Scientist: The target is a retropepsin-like aspartic protease from Variovorax, possibly a single domain of it.

Target sequence: MDSHKRRTMKYLPLVIALLCAGAASAQDRIWRCGSEFINDVNIARQRGCKDTGLGKLGGSTSMKLSEVTVPVDDDGHFRVRGTVNGQPAVFLVDTGATFVGISDELARRANLLGGAAVQFRTANGVRDSRVVQGVNVMAGSLGVPDGVAVAVGTIGLGDDVLLGQSFLSHFEITMNGKQMVIRNRIQ

Starting minibinder sequence: MLRLRIERDGDVLRAVLEFNGNRYFFRFVRYDDDDDALAAGTYYREGDDRPVQLPIFKDSDDDEFQAGASRVDPDLSDILPLVLELIAREL

This is the structural model for those sequences.
């Protein structure tokens, strides 16, 4: 019931409030007024709104939209949650793959139609596939605005997706023996 | 100036963000049958018909949320993580 979603954070919002109340200015605090959240302390006081403990300066959010950190799993692989056209998937990072590769099953759920017919050489012979352009692929917080090329039918794993260079080439990647960080190239 | 209004209707959550003179419309639907996925969402800026995809996942290790955006509007780049955190806590 409530084990997967918790209201309490293990971070120290109270410590932040005690240490730097003046530095966390009123415009950086978020107040809740019923179904509305605002950052104006004067309106919040007038309406009797409650301090959420969130804002720009505190440990108010752990979400990062410019990078994803992927720990190595027990098998020595890097797996990251994401989506293909909004359908959830688990990606296996594969720097040796040319395309993001998905199964026929995932392509059906993602309503991926059409694409250019191609053949891939494998150890088991030539495999027919299709490449769909402009597919909305998300790996954790990261996406490519114009979409990426996705090869359909290149893997037989139901939930796994190969995260190949058609996605990875848009980012900077660093890794060590414990984790991989995929990051936007910019600024 | 930030103003975010959140409205839940069953499994659908809608939000309107007013931020620095722009208005953004968010819509989220909870995933029913995926243990790691929490919600599928989109937003668009008023006047822009290209939606941005916003999946939200729960980190099973420490109850933290992870969210994505298929692109980040430059006007939102500093505030979108906070907005998504507020929405995720309402899901």
């Amino acid at each position: 019931m409530d084990s997967h979603k918790r209201r309490t954070m293990k971070y120290l919002p109270l410590v932040i409030a005690l240490l730097c109340a003046g530095a966390a200015s009123a415009q950086d605090r978020i107040w809740r007024c019923g179904s509305e959240f605002i950052n104006d302390v004067n309106i919040a006081r007038q309406r009797g709104c409650k301090d959420t403990g969130l804002g720009k300066l505190g440990g108010s959010t752990s979400m990062k939209l410019s990078e994803v950190t992927v720990p190595v799993d027990d098998d020595g692989h890097f797996r990251v949650r994401g989506t293909v056209n909004g359908q959830p998937a688990v990606f296996l990072v594969d720097t040796g793959a040319t395309f993001v590769g998905i199964s026929d099953e995932l392509a059906r759920r993602a309503n991926l139609l059409g694409g250019a017919a191609v053949q891939f050489r494998t150890a088991n012979g030539v495999r027919d596939s299709r490449v769909v352009q402009g597919v909305n692929v998300m790996a954790g917080s990261l996406g490519v605005p114009d979409g990426v090329a996705v090869a359909v039918g290149t893997i037989g794993l139901g939930d796994d997706v190969l995260l190949g260079q058609s996605f990875l080439s848009h980012f900077e990647i660093t890794m060590n023996g414990k984790q991989m960080v995929i990051r936007n190239r910019i600024q | 100036m930030l103003r975010l209004r959140i409205e839940r209707d069953g499994d659908v959550l809608r939000a309107v963000l007013e931020f620095n003179g722009n208005r953004y419309f968010f819509r989220f639907v909870r995933y029913d049958d995926d243990d790691d996925a929490l919600a599928a969402g989109t937003y668009y800026r008023e006047g822009d018909d290209r939606p941005v995809q916003l999946p939200i996942f729960k980190d099973s290790d420490d109850d933290e949320f992870q969210a994505g955006a298929s692109r980040v509007d430059p006007d939102l780049s500093d505030i979108l993580p906070l907005v998504l955190e507020l929405i995720a806590r309402e899901l």

All structures and outcomes here are computed, not measured by experiment.

Does Q53N with F57L raise, lower or preserve binding?

Colleague: It lowers predicted binding. In the binder's fifth strand, Gln53 rests against target Asn136, and Phe57 covers target Arg81 and Gly82. Afterwards the binder sits differently, with Asn53 meeting target Pro145 and Leu57 only grazing target Ser141. Binder Phe65 gains a backbone hydrogen bond to target Lys64, but binder Tyr31 loses its bond to target Gly86. The smaller side chains may fill this surface less well, though neither can be blamed alone. The starting design stays the running best.

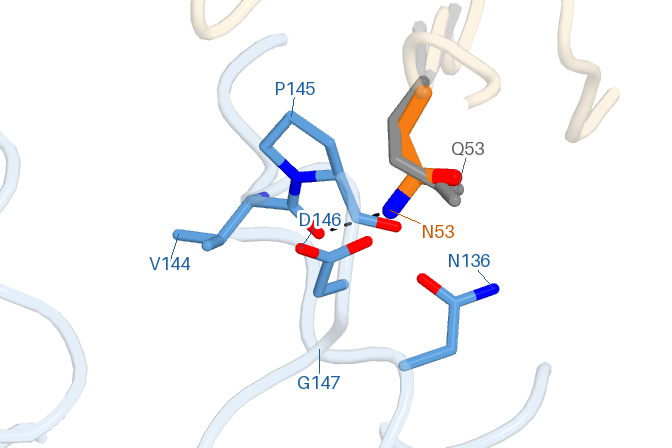
Q53N near target Asn136 and Pro145, with the old binder laid onto the new pose, the old side chain gray, the new one orange and target residues blue. In every panel, a dashed line is a polar contact in that particular model; the text goes by what most predictions agree on, which may be fewer bonds.

Scientist: Is D34V beneficial, detrimental or neutral?

Colleague: Neutral, by prediction. Asp34, in a binder loop, hardly reaches target Pro88, whereas valine settles against it. A nonpolar side chain suits a proline ring, but the contact brings no clear advantage, so Asp34 stays.

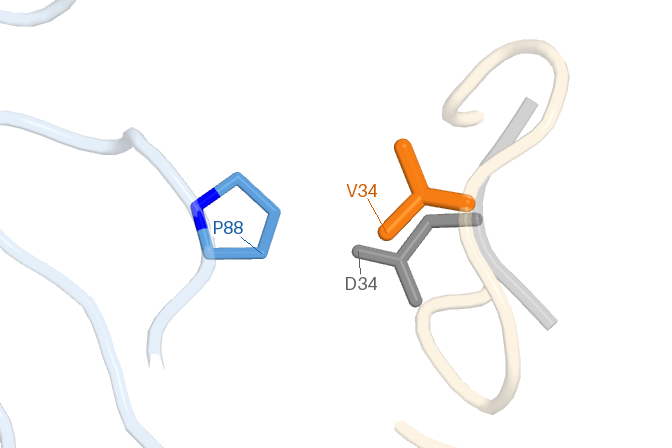
D34V beside target Pro88.

Scientist: Does D34L with A88E compromise recognition of the target?

Colleague: Yes, predicted recognition is compromised. Binder Leu34 finds no stable partner, while Glu88 on the binder's helix lies against target Met63, which alanine only brushed. The binder shifts, losing the contacts of its Tyr31, Ala37 and Leu80 with target Gly86, Pro88 and Leu65, respectively. Those losses may outweigh the new packing, and neither mutation is kept.

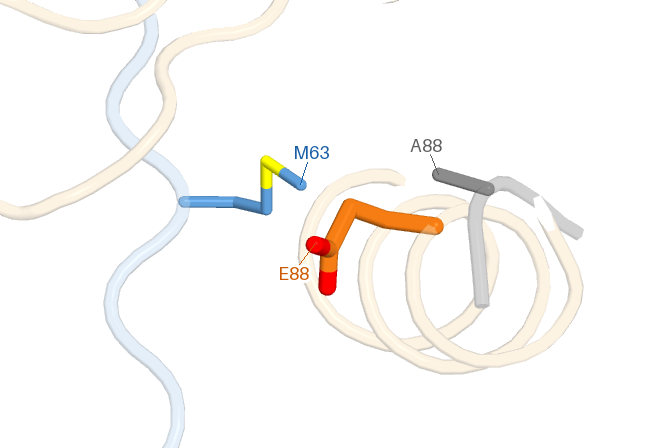
A88E beside target Met63.

Scientist: Would you keep the R89Y variant or drop it?

Colleague: Drop it; modelled binding suffers. Arg89 on the binder's helix leans on target Leu54, but tyrosine makes no lasting contact. Along the helix, Leu84 also leaves target Leu65, and Glu85 loses its hydrogen bond to target Thr61. Arginine's flexible chain probably reaches a surface that a rigid ring cannot.

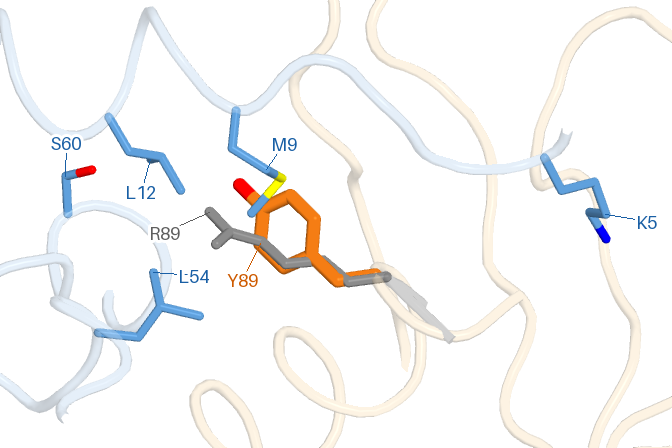
R89Y with target residues including Leu54 and Ser60.

Scientist: Does P55I raise, lower or preserve binding?

Colleague: It raises predicted binding greatly. In the binder's fifth strand, Pro55 touches target Thr83 and Met138, while isoleucine touches target Gly82 and Met138. Binder Ala40, Gln53 and Phe57 gain packing against target Gly86, Met138 and Gly140, respectively, although some contacts go, including binder Leu84 with target Leu65. Isoleucine favors strands and restores the backbone NH that proline lacks, so it may seat this sheet better. This variant becomes the running best.

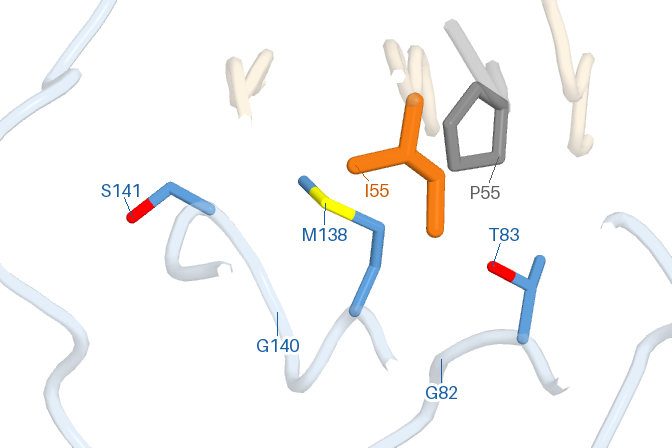
P55I among target Gly82, Thr83 and Met138.

Scientist: Which label fits A37P with F65W: beneficial, detrimental or neutral?

Colleague: Beneficial, in the predictions. The direct contacts of these binder loop residues don't explain it: position 37 skims target Arg81 before and after, and Trp65 touches target Met63 less than phenylalanine did. Elsewhere, binder Ala69 and Arg89 gain hydrogen bonds to the backbones of target Ser141 and Thr52, and binder Leu82 reaches target Leu54, while binder Asp36 loses a salt bridge to target Arg81. The benefit may be indirect, and both mutations join P55I in the running best.

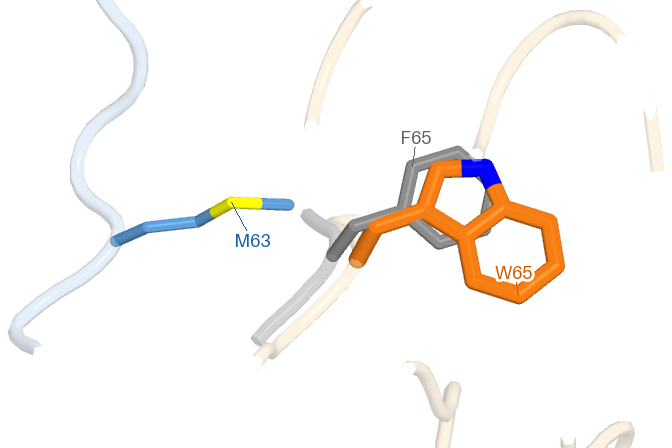
F65W beside target Met63.

Scientist: Does L80D compromise recognition?

Colleague: Yes, predicted recognition is severely compromised. Leu80 on the binder's helix nestles against target Leu65, and aspartate gives up that contact. Hydrogen bonds from binder Glu64 and Ala69 to target Ser62 and Ser141 also disappear. A short, charged side chain is probably a poor partner for this greasy spot, so Leu80 stays.

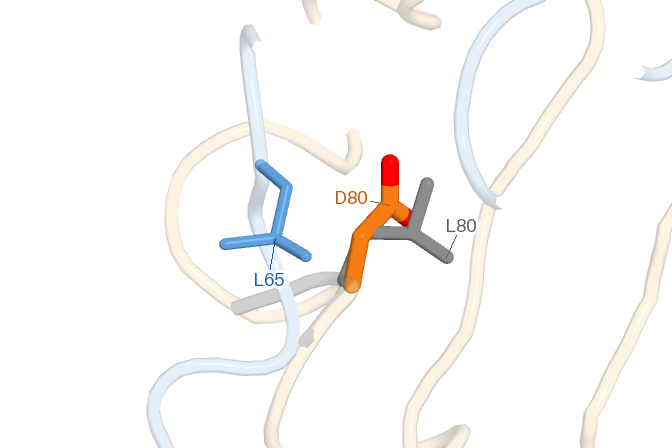
L80D with target Leu65.

Scientist: Would you keep or drop D36N?

Colleague: Either way; expected binding hardly shifts. This binder loop position makes a hydrogen bond to target Arg81 with either side chain, plausibly because the bond involves backbone. Binder Asp59 loses its salt bridge to that arginine at no evident cost. The running best is unchanged.

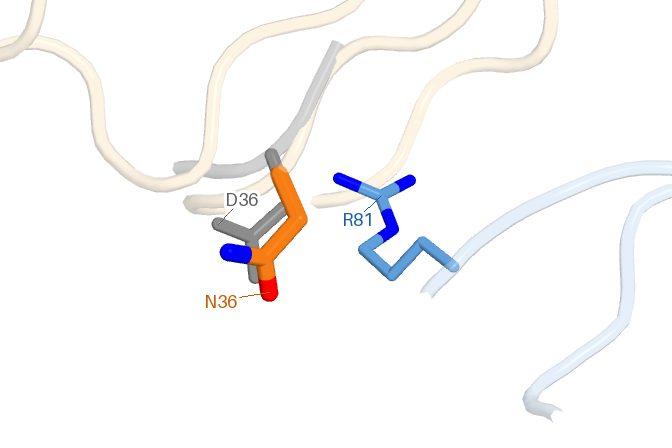
D36N beside target Arg81.

Scientist: Does pairing D35G with D36N raise, lower or preserve binding?

Colleague: It preserves predicted binding. Binder loop position 35 has no regular partner as aspartate or glycine. Binder Asn36 now only grazes target Arg81, without the hydrogen bond, and binder Glu64 loses its bond to target Ser62. Those bonds appear dispensable here, but neither mutation is carried forward.

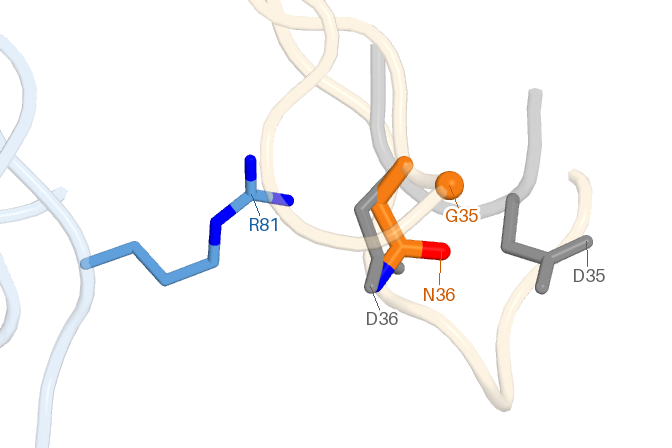
D35G and D36N with target Arg81.

Scientist: Is N20D with D36N beneficial, detrimental or neutral?

Colleague: Neutral, as modelled. Binder loop position 20 doesn't engage the target in either form, and position 36 retains its backbone hydrogen bond with target Arg81. Moving a negative charge between these loops seems to matter little, and the running best stands.

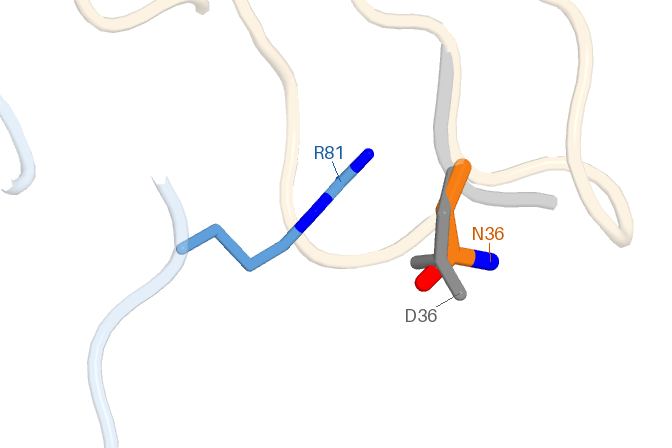
D36N next to target Arg81.

Scientist: Does L2P with D59E compromise recognition?

Colleague: Yes, the prediction is far worse, and the binder cannot be placed reliably, so its new contacts are unknown. In the running best, Leu2 in the first strand packs against target Ile30 and Asn39 and pairs with the latter's backbone. Binder loop residue Asp59 forms a salt bridge with target Arg81. Glutamate keeps that charge, whereas proline cannot donate a backbone hydrogen bond, so disrupted strand pairing is a plausible cause, though this variant doesn't isolate it. Both mutations are dropped.

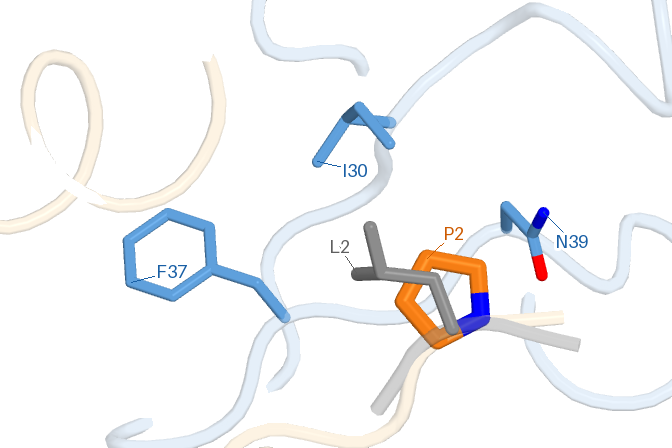
L2P near target Ile30, Phe37 and Asn39, with the variant laid onto the earlier design's pose.

Scientist: Would you keep or drop the variant with D35G and S60A?

Colleague: Either way; computed binding stays about level. Both positions lie in binder loops, and neither holds a contact with the target before or after. Binder Pro37 picks up a backbone hydrogen bond to target Arg81, with no apparent benefit. The running best keeps Asp35 and Ser60.

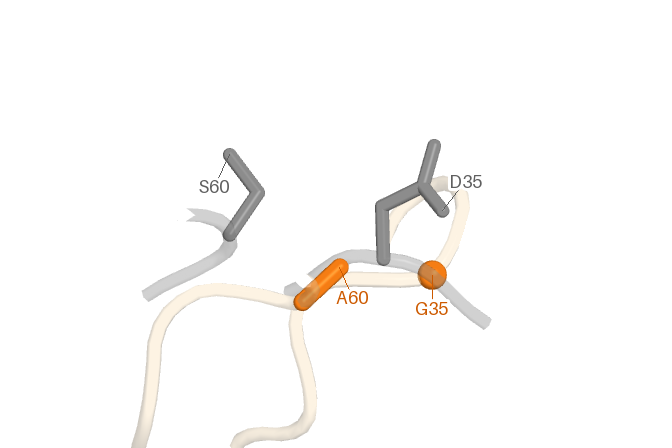
D35G and S60A, with no target residue close enough to be drawn.

Scientist: Does I6R with S70D raise, lower or preserve binding?

Colleague: It lowers predicted binding sharply. Ile6, in the binder's first strand, pairs with the backbone of target Ser35 and lies against target Phe37. Arginine still touches that ring, but loses the backbone bond and brings its positive charge near target Arg32. In a binder loop, Asp70 keeps serine's contact with target Gly143 and adds Pro145. Despite some other gains, binder Gln53 leaves target Met138, and binder Asp59 loses its salt bridge. Repulsion and weaker strand pairing could explain the result, but S70D may contribute. Neither mutation is kept.

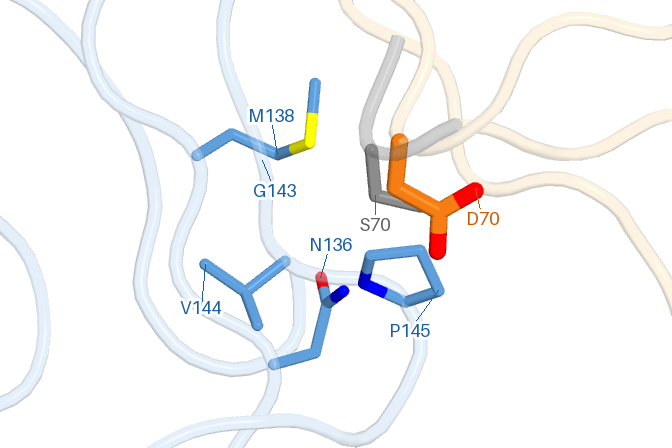
S70D near target residues including Gly143, Val144 and Pro145.

Scientist: Is S60A alone beneficial, detrimental or neutral?

Colleague: Neutral, by prediction. Removing the hydroxyl from this binder loop residue costs no interface contact, since neither serine nor alanine has a consistent target partner. Binder Asp36 gains some packing against target Arg81, but the running best remains as it is.

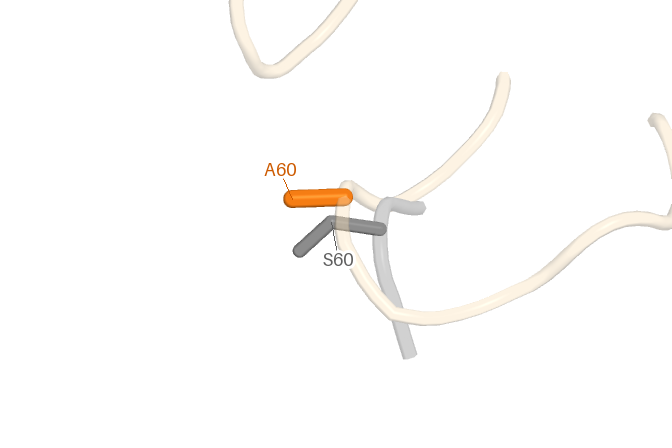
S60A, with no target residue near enough to appear.

Scientist: Does N20D alone compromise recognition?

Colleague: No, modelled recognition is essentially unaffected. Neither asparagine nor aspartate in this binder loop keeps hold of the target, so the added charge probably has little to attract or repel. Asn20 stays.

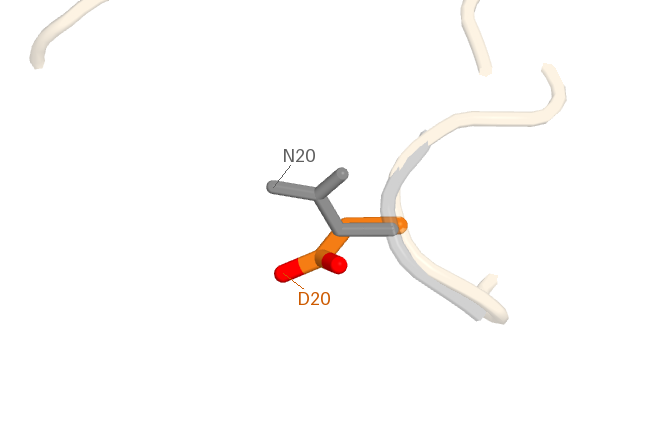
N20D, with no target residue within drawing range.

Scientist: Would you keep or drop L38Y with E64Y?

Colleague: Drop it; predicted binding suffers badly. Position 38, in the binder's fourth strand, rests on target Pro88 as leucine or tyrosine. In a binder loop, Tyr64 only brushes target Ser62, where glutamate made a hydrogen bond. Binder Asp36 gains a salt bridge to target Arg81, but it and binder Lys58 lose their backbone bonds to that residue, and binder Tyr31 loses its bond to target Gln87. The Ser62 bond also vanishes with D35G and D36N at little cost, so its loss alone is an unlikely explanation. The bulkier rings may unsettle their surroundings, though their effects cannot be separated.

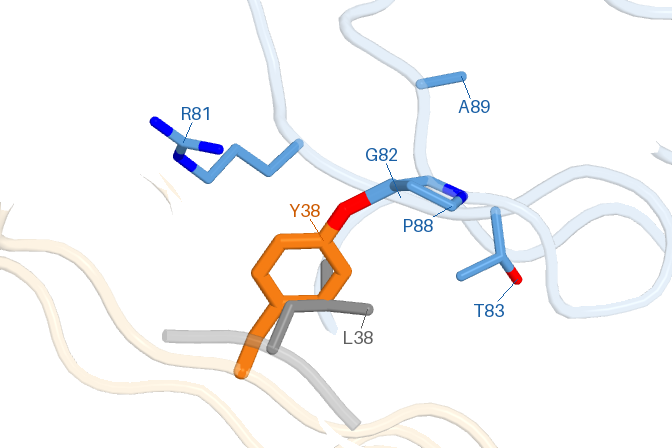
L38Y near target residues including Arg81 and Pro88.

Scientist: Which design is best overall?

Colleague: The one carrying P55I, A37P and F65W. Its predicted binding is far better than the starting design's, and its interface is modelled with confidence.

Final minibinder sequence: MLRLRIERDGDVLRAVLEFNGNRYFFRFVRYDDDDDPLAAGTYYREGDDRPVQLIIFKDSDDDEWQAGASRVDPDLSDILPLVLELIAREL

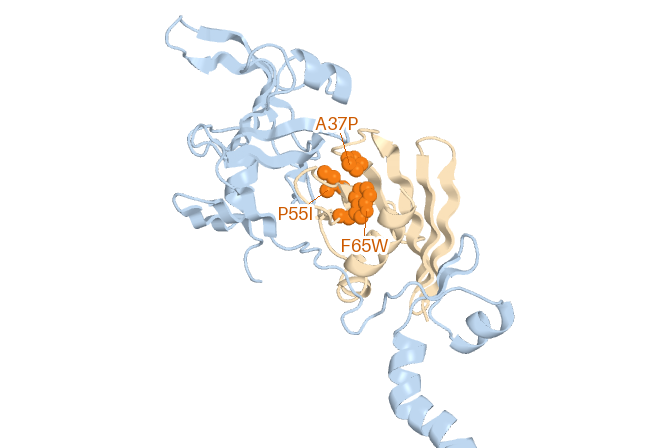
The whole final complex, with the target pale blue, the binder pale orange and the side chains of binder Pro37, Ile55 and Trp65 as orange spheres.

Scientist: What does this target want from a binder?

Colleague: The predictions favor backbone pairing backed by nonpolar packing. Binder Leu2, Leu4 and Ile6 pair with target Asn39, Phe37 and Ser35 while covering target Ile30 and Phe37. On the binder's helix, Leu80, Pro81 and Leu84 meet target Leu65, and Leu82 and Leu86 meet target Ile30 and Leu54. Opposite charges flank this region, binder Arg3 with target Glu36 and binder Glu90 with target Arg32, and flexible arginine does better than tyrosine at binder position 89.

In the fifth strand, the predictions strongly favor branched, nonpolar isoleucine over proline at position 55, beside target Gly82 and Thr83, with binder Gln53 and Phe57 retained. Binder Pro37 and Trp65 are supported only as a pair, while loop positions 20, 35, 36 and 60 tolerate the changes tried.

The predictions argue against aspartate at binder position 80. With less certainty, because each comes with a second mutation, they also argue against proline in the first strand, a positive charge near target Arg32, smaller side chains at binder positions 53 and 57, and tyrosines at 38 and 64.